Client: The target surface this binder covers is largely a water-avoiding strip of helix, bordered by a loop on one side and a partly charged C-terminal tail on the other. It belongs to a PTS EIIA type-4 domain-containing protein from Mycoplasmatota. The binder is a 69-residue minibinder.
Target sequence: MNKKLFILISHYYELAKSVSEYLNKMLPTNKDNVKIVFLGGVNNGQEIGTEPMKILETIESNPEINEIFIFSDLGSASLAAESIASMVVDKKVHVSKGSFVENTFSGYVLANAGASFEEVVNASEEKIFK
Starting binder: MSEREEREEREERQRAYRRMYRMLLKVLRTLYRLLREPDASDEQREQIRSYIRIVRGIAREILALIRAN

Predicted starting complex, target first:
């Protein structure tokens, strides 16, 4: 079982932060299995926007973690994450197209429980809303 | 809003509840499989049991919403 990195991205810093805090309150995190990072906004989170290179920096700052999951609130952030994912060739990177809160929660539960990369991917992509 | 539009919205909510319930059941199936892994420690098993309790609680809430409609 490999430790997993969850990256939560929003154009609004406080939204990504709040979803991360929500996950930590919903279940006890197994820090041996999962690390969670939130990103959002520009100008140190003071303005609406995204800084896609911070995704790459986050991945590179965790060289020991080889299984990466990226979740976003809007499709434009998801597209930026896909571009970064294509630049990372030596790790497994999955960009979720599921619901930002519900699918992240399901993936986070399984990752904390020690599930495989593929099991977390499947949870992150389960269709709940159109 | 027309009667047709109200029915369509109610039906869409029902489909969403059922999909969410199905997702939670799939999560539970995976958690129970992990609980039965022969290599799992007692600490890992207790942690997985706590996750099962949390997810079952949410699944019961969703099921109640499905039945209320």
């Amino acid at each position: 079982m490999n430790k997993k990195l969850f990256i939560l991205i929003s154009h609004y810093y406080e939204l990504a932060k709040s979803v991360s805090e929500y996950l930590n309150k919903m279940l006890p995190t197994n820090k041996d299995n999962v690390k969670i990072v939130f990103l959002g906004g520009v100008n140190n989170g003071q303005e609406i926007g995204t800084e896609p290179m911070k995704i790459l920096e986050t991945i590179e700052s965790n060289p020991e973690i080889n299984e990466i999951f990226i979740f976003s609130d809007l499709g434009s952030a998801s597209l930026a994450a896909e571009s970064i994912a294509s630049m990372v060739v030596d790790k497994k990177v999955h960009v979720s197209k599921g619901s930002f809160v519900e699918n992240t929660f399901s993936g986070y539960v399984l990752a904390n429980a020690g599930a495989s990369f593929e099991e977390v991917v499947n949870a992150s992509e389960e269709k709940i809303f159109k | 809003m027309s009667e047709r539009e109200e029915r369509e919205e109610r039906e869409e909510r029902q489909r969403a509840y059922r999909r969410m319930y199905r997702m939670l059941l799939k999560v539970l199936r995976t958690l129970y499989r992990l609980l039965r892994e022969p290599d799992a420690s007692d600490e890992q098993r207790e942690q997985i049991r706590s996750y099962i309790r949390i997810v079952r609680g949410i699944a019961r809430e969703i099921l109640a919403l499905i039945r209320a409609n």
How does the binder sit there?

Consultant: With two helices. On helix 1, binder residues V27, L31 and L34 cover target residues S106, V109, L110 and A113, while A16, R19, M20 and M23 run along the target's tail, I128 to K130. Binder K26 and R22 pair with target E126, and R33 with target E119. On helix 2, Y51 and Q47 meet the target loop L27 to N30, and V55 and I58 reach target V109 and F105. These structures, and every shift in binding discussed here, are computed predictions that no experiment has checked.

Client: Trial 1 joins two mutations, E12D/Y51W. Briefly: what happens to binding?

Consultant: Predicted to impair it, by a wide margin, so the incumbent stays. In the incumbent, E12 lies against target K130, and Y51 nestles among target L27, P28, N112 and A113 while hydrogen-bonding to the backbone of P28. With both mutations, the model no longer places the binder reliably. Tryptophan is bulkier than tyrosine and may not fit that pocket, but the pairing leaves the blame unassigned.

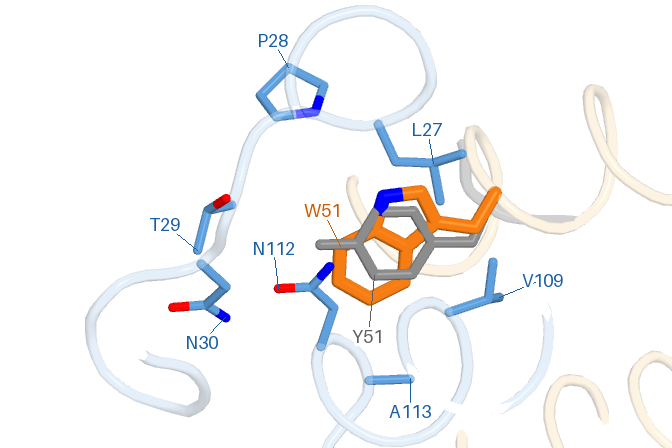
Close-up of Y51W, with the old side chain in gray, the new one in orange and target residues L27, P28, T29, N30, V109, N112 and A113 in blue. These views use one predicted model apiece and draw its polar contacts as dashes; the text follows the consensus of the predictions, so the two can differ.

Client: Trial 2 is L24Y, in the middle of helix 1. Stronger binder, weaker binder, or no change?

Consultant: Weaker binder, by prediction, and plainly so; the incumbent stays. L24 has no lasting contact with the target. Y24 gains some, touching target E102 and F105 and hydrogen-bonding to E102. Meanwhile binder V27 loses target S106, Q47 loses its packing against N30, and Y51 loses its hydrogen bond to P28. Probably the larger side chain buys its contacts at the expense of better ones.

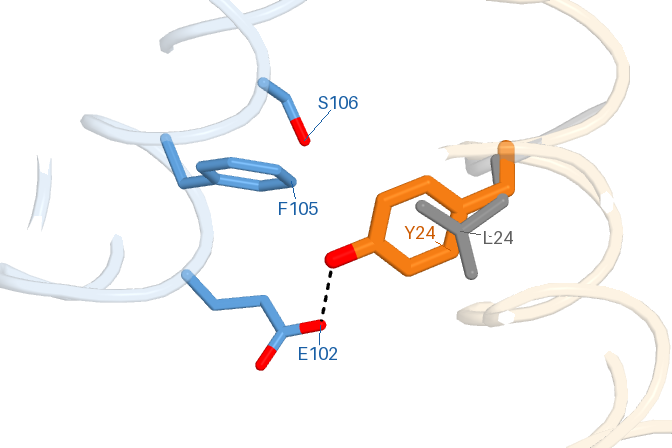
Close-up of L24Y beside target residues E102, F105 and S106.

Client: Trial 3 is Q47F/Y51F, both on helix 2. Does it bring about stronger binding than the incumbent's?

Consultant: No, binding is expected to weaken greatly, and the incumbent is kept. Q47 hydrogen-bonds to target N30, and Y51 to the backbone of target P28. Phenylalanine can do neither through its side chain, so lost polar contacts are a plausible cause. The predicted complex is too uncertain to show which change matters more.

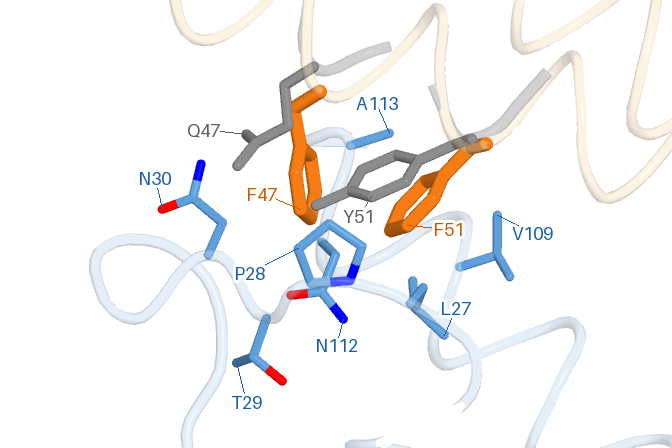
Close-up of Y51F and Q47F, laid onto the earlier design's pose, near target residues L27, P28, T29, N30, V109, N112 and A113.

Client: Trial 4 is L31F/I58L, one mutation on each helix. Does it hurt binding?

Consultant: Yes, the model expects it to hurt badly, so the incumbent holds. L31 rests against target V109 and L110, and I58 against target F105. Both replacements are still hydrophobic, so a loss of greasy character isn't the explanation; a poorer fit of size or shape may be. With no dependable pose for the pair, that stays a guess.

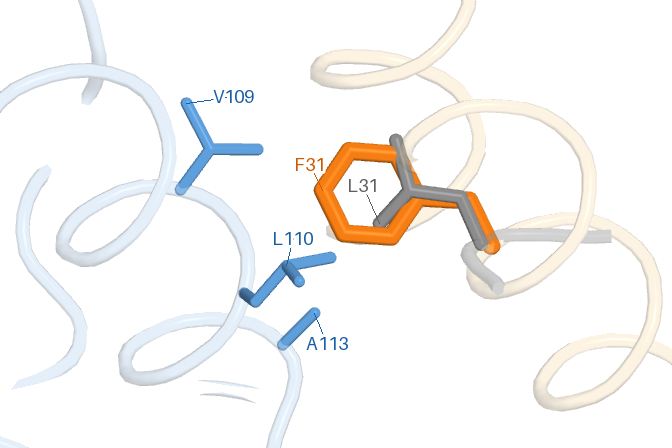
Close-up of L31F, laid onto the earlier design's pose, with target residues V109, L110 and A113.

Client: Trial 5 is a single mutation, L34V, near the end of helix 1. Briefly, its effect on binding?

Consultant: Impairs it, the prediction says, and severely; the incumbent stays. L34 covers target A113 and A115. Valine is also hydrophobic but smaller, so it may fill that spot less well. The variant's placement on the target is unreliable, so the missing contacts can't be traced directly.

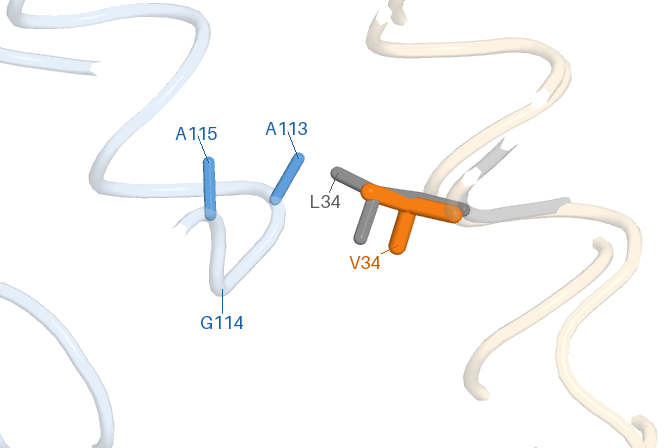
Close-up of L34V with target residues A113, G114 and A115.

Client: Trial 6 is M20L/Y51F. Which bin: stronger, weaker or unchanged?

Consultant: Weaker, with a large predicted drop, and the incumbent remains. M20 touches target I128 from helix 1, while Y51 fills the loop pocket and hydrogen-bonds to P28's backbone. Leucine keeps position 20 hydrophobic, whereas F51 lacks the hydroxyl. That makes the lost hydrogen bond a reasonable suspect, though the mutations aren't separated and the model settles on no clear pose.

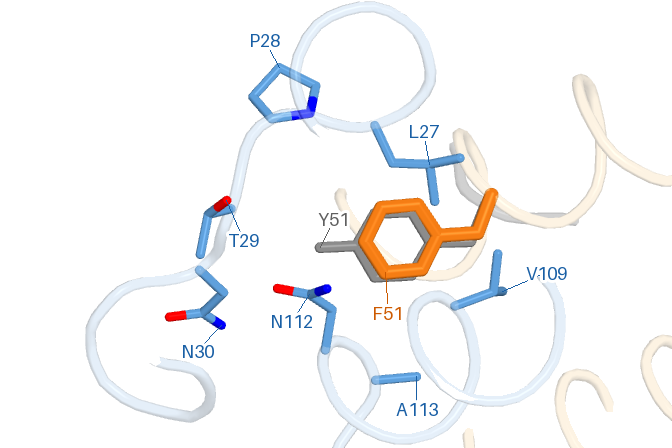
Close-up of Y51F with target residues L27, P28, T29, N30, V109, N112 and A113.

Client: Trial 7 is A16Y, early in helix 1, facing the target's tail. Does stronger binding result?

Consultant: Yes, stronger binding is predicted, and A16Y is carried forward into the incumbent. A16 reaches only target F129. Y16 covers both I128 and F129 and hydrogen-bonds to target E102; binder M20 and M23 also come to touch E102. The likely reason is that a large aromatic side chain with a hydroxyl covers greasy tail residues and still satisfies a polar neighbor.

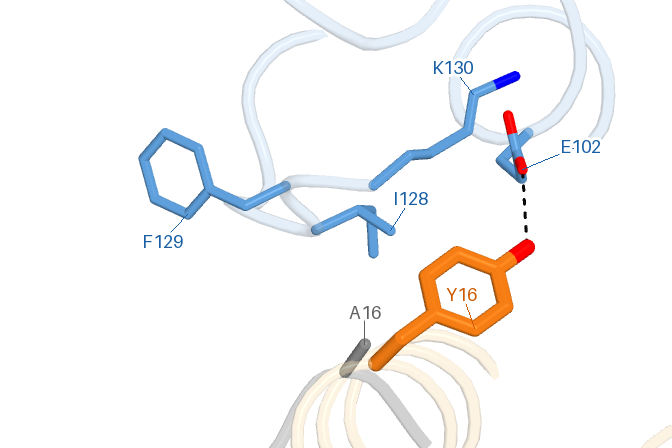
Close-up of A16Y with target residues E102, I128, F129 and K130.

Client: Trial 8 puts L31W/R33N on that new incumbent. Does it hurt binding?

Consultant: Yes, a large loss is predicted, and the incumbent is unchanged. L31 lies on target V109 and L110, and R33 forms a salt bridge with target E119. Asparagine carries no charge, so that salt bridge can't survive, and tryptophan is much larger than leucine. Either could contribute; the model gives no trustworthy pose with which to divide the cost.

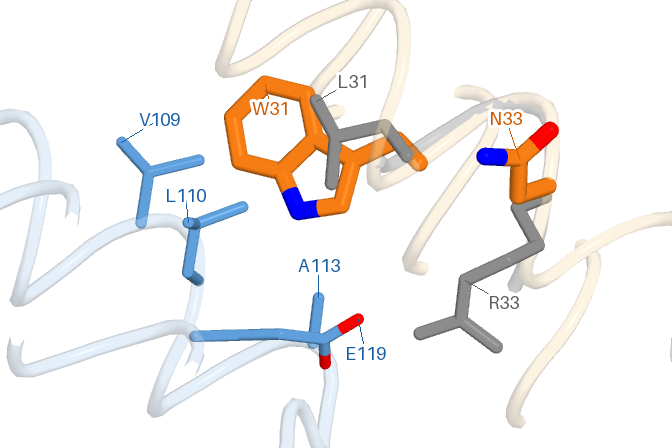
Close-up of L31W and R33N, laid onto the earlier design's pose, with target residues V109, L110, A113 and E119.

Client: Trial 9 is R19H/T30I, both on helix 1. Briefly, what does it do to binding?

Consultant: No real effect is predicted, so the incumbent stays. H19 keeps R19's contact with target I128 and adds a hydrogen bond to that residue's backbone. I30 keeps T30's contact with target L110 and also touches E119. The added contacts bring no predicted gain, and the contacts don't say why.

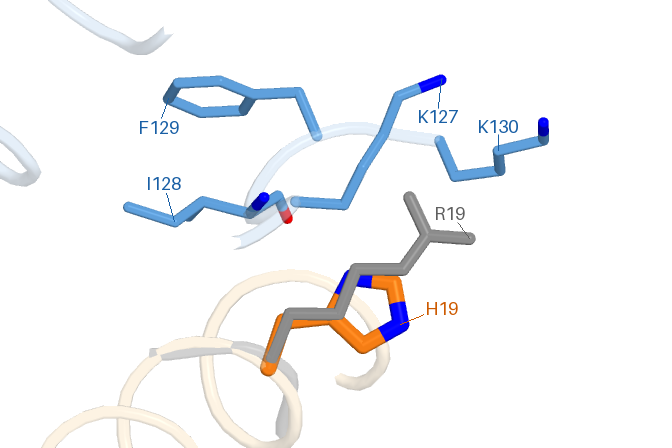
Close-up of R19H with target residues K127, I128, F129 and K130.

Client: Trial 10 is M23L/Q47Y, one mutation per helix. Stronger, weaker or no change?

Consultant: Stronger binder, according to the prediction, and both mutations join the incumbent. L23 gives up M23's contact with target E102 but gains A123, keeping S106, E126 and I128. Y47 loses Q47's hydrogen bond to target N30, yet lies over both P28 and N30. Nearby, binder V27 reaches V109, I48 reaches A113, and Q44 hydrogen-bonds to N30. Broader hydrophobic cover may be what helps, but the two mutations share the credit.

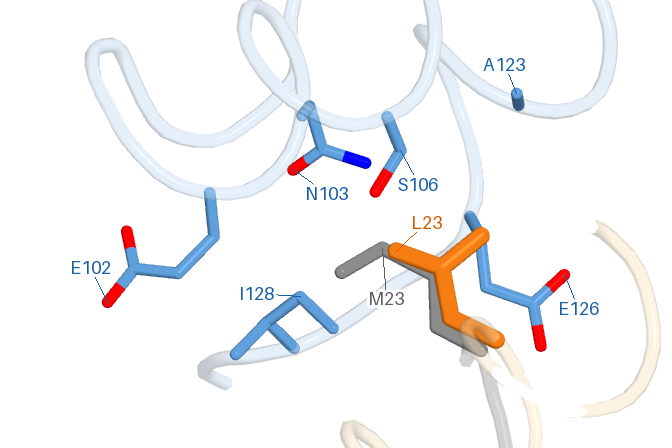
Close-up of M23L with target residues E102, N103, S106, A123, E126 and I128.

Client: Trial 11 is R19S/V27T, two positions on helix 1. Is binding stronger than the incumbent's?

Consultant: Yes, stronger binding is predicted, and both mutations are carried forward. S19 still touches target I128, adds F129, and hydrogen-bonds to F129's backbone. T27 keeps target L110 and trades V27's contact with V109 for a hydrogen bond to S106. Binder R15 now meets F129, Y16 meets K130 and V55 meets F105, while Q44 loses its bond to N30. Small side chains that can hydrogen-bond seem to suit these spots, though neither mutation is tested alone.

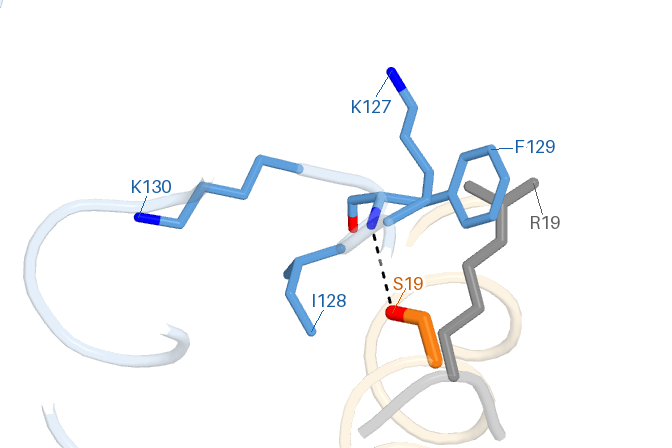
Close-up of R19S with target residues K127, I128, F129 and K130.

Client: Trial 12 brings back L34V, this time on the updated incumbent. Does it hurt binding?

Consultant: No, binding is predicted to be essentially unchanged, and the incumbent keeps L34. V34 holds on to target A115 but loses A113 and G114. Binder T30 gains E119, and V55 loses F105. The same mutation was predicted to be very costly in the starting design, so its effect depends on the surroundings. Perhaps the improved contacts elsewhere now hold the binder in place.

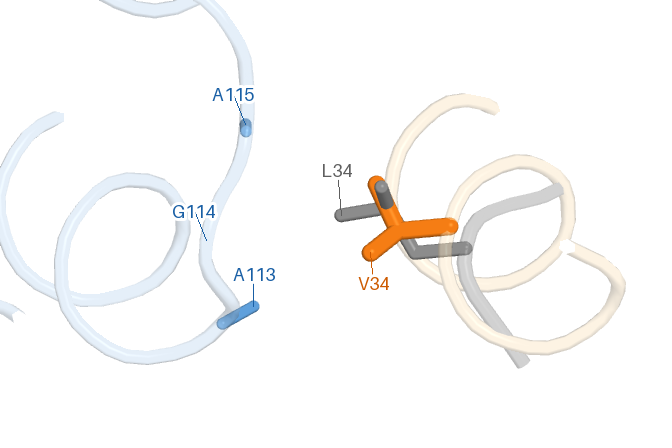
Close-up of L34V in the updated design with target residues A113, G114 and A115.

Client: Trial 13 is M20R on helix 1. Briefly, better, worse or neither?

Consultant: Neither: no effect is predicted, and the incumbent stays. M20 touches target E102, and so does R20, while binder L23 picks up N103. Arginine's positive charge suits the negative E102, which may offset the loss of a hydrophobic side chain.

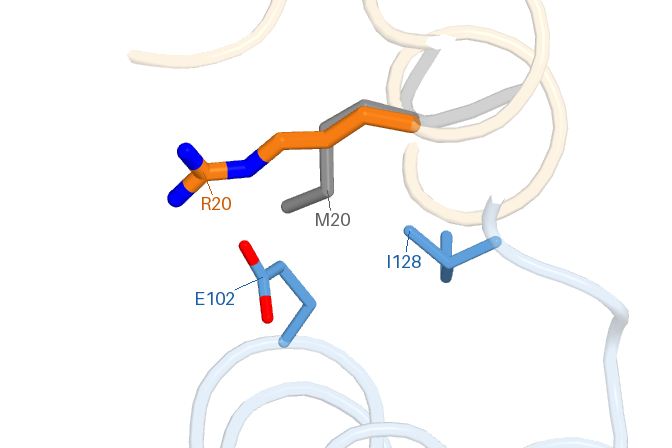
Close-up of M20R with target residues E102 and I128.

Client: Trial 14 is L34N, a polar side chain at the position just discussed. Which bin?

Consultant: No change, by prediction, so the incumbent stays. N34 keeps target A115, loses A113 and G114, and gains a hydrogen bond to E119. Elsewhere, binder L23 reaches E102, T30 reaches E119 and Q44 bonds to N30, while V55 loses F105. The new polar contact plausibly balances the lost hydrophobic ones.

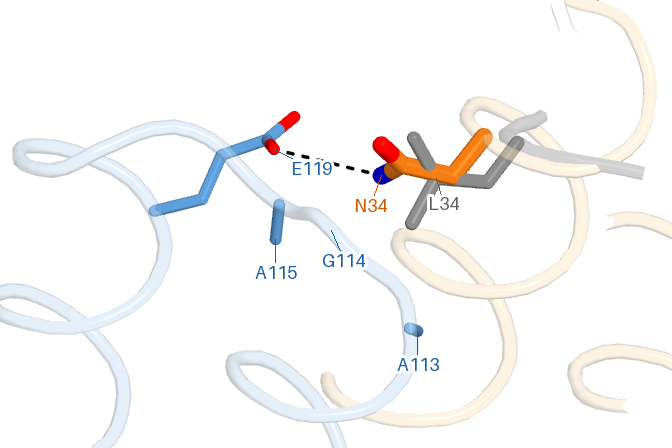
Close-up of L34N with target residues A113, G114, A115 and E119.

Client: Trial 15 is R45K on helix 2. Does it give stronger binding?

Consultant: No; predicted binding matches the incumbent's, which stays. Neither R45 nor K45 has a stable contact with the target, and both are positively charged, so little should change at the interface.

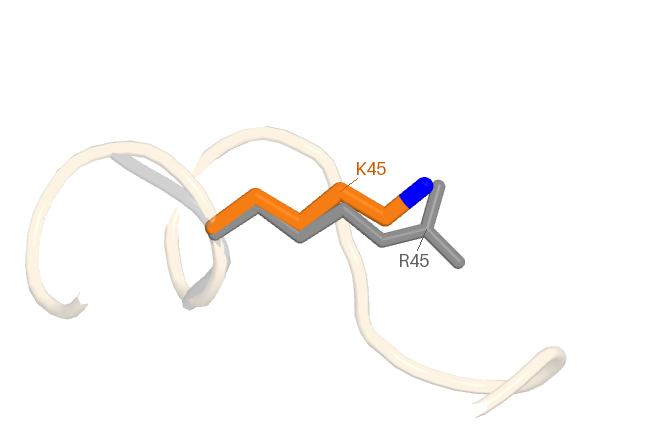
Close-up of R45K, with no target residue near enough to be drawn.

Client: Trial 16 is Y16K/L23V, both facing the tail side of the site. Does it hurt binding?

Consultant: Yes, a large loss is predicted, and the incumbent stays. K16 forms a salt bridge with target E102 but abandons I128, F129 and K130. V23 keeps only E126, losing S106, A123 and I128. Binder R15 also loses F129, M20 loses E102, and T27 loses its hydrogen bond to S106. One salt bridge probably can't repay that much lost hydrophobic contact, whichever mutation costs more.

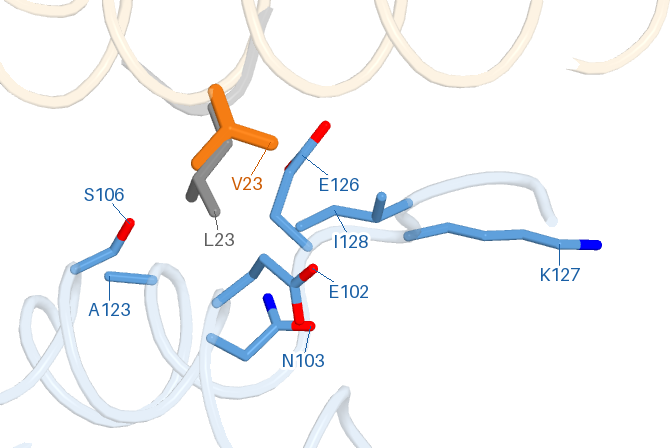
Close-up of L23V with target residues E102, N103, S106, A123, E126, K127 and I128.

Client: Trial 17 is T27Y, at the center of helix 1. Briefly, what becomes of binding?

Consultant: It is impaired, with a large predicted loss, and the incumbent stands. T27 hydrogen-bonds to target S106 and touches L110. Tyrosine also has a hydroxyl but is far bulkier, so crowding is the likelier problem. The model finds no convincing placement to confirm it.

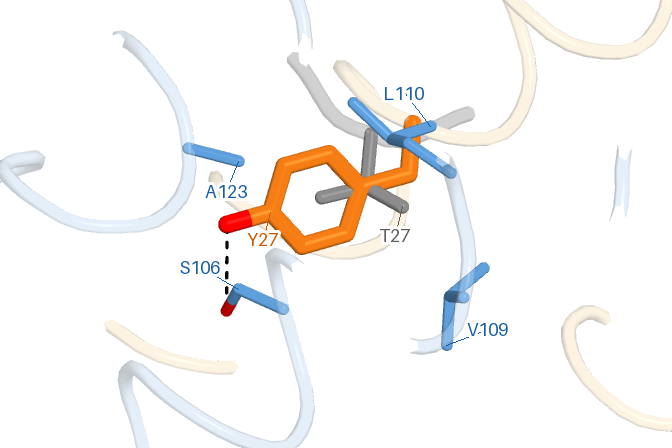
Close-up of T27Y with target residues S106, V109, L110 and A123.

Client: Which design is best overall?

Consultant: The incumbent from trial 11, carrying A16Y, M23L/Q47Y and R19S/V27T. Its predicted improvement over the starting design is large, and its modelled interface is confident.
Best design: MSEREEREEREERQRYYRSMYRLLLKTLRTLYRLLREPDASDEQREYIRSYIRIVRGIAREILALIRAN

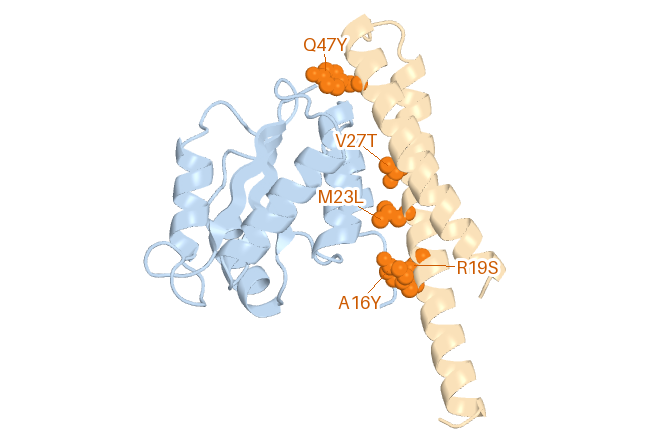
The whole final complex, with the target in pale blue, the binder in pale orange and the side chains that differ from the start as orange spheres.

Client: What, then, does this target want from a binder?

Consultant: The predictions favor a large aromatic at binder position 16, against target I128 and F129 and within reach of E102; A16Y has the clearest support, since it was tried alone. Beside it, a small polar serine at 19 and leucine at 23 look favorable, though each arrived with a partner.

At 27, facing target S106 and L110, the predictions favor something compact. Threonine came in alongside R19S, but tyrosine fared far worse alone. At 24, leucine is preferable to tyrosine.

On helix 2, tyrosine at 47 suits target P28 and N30, again with shared credit. Keeping Y51 is prudent: every trial replacing it was predicted far worse, but always with a second mutation. The same caution covers L31, I58 and R33, whose salt bridge reaches target E119. K26 pairs with target E126 and was never varied.

Some positions look forgiving. In the improved design, 34 accepts valine or asparagine and 20 accepts arginine without predicted loss, though L34V looked very costly at the start. Position 45 tolerates lysine.

What to avoid is bulk in the tight center of helix 1, and trading broad hydrophobic contact for a single charge.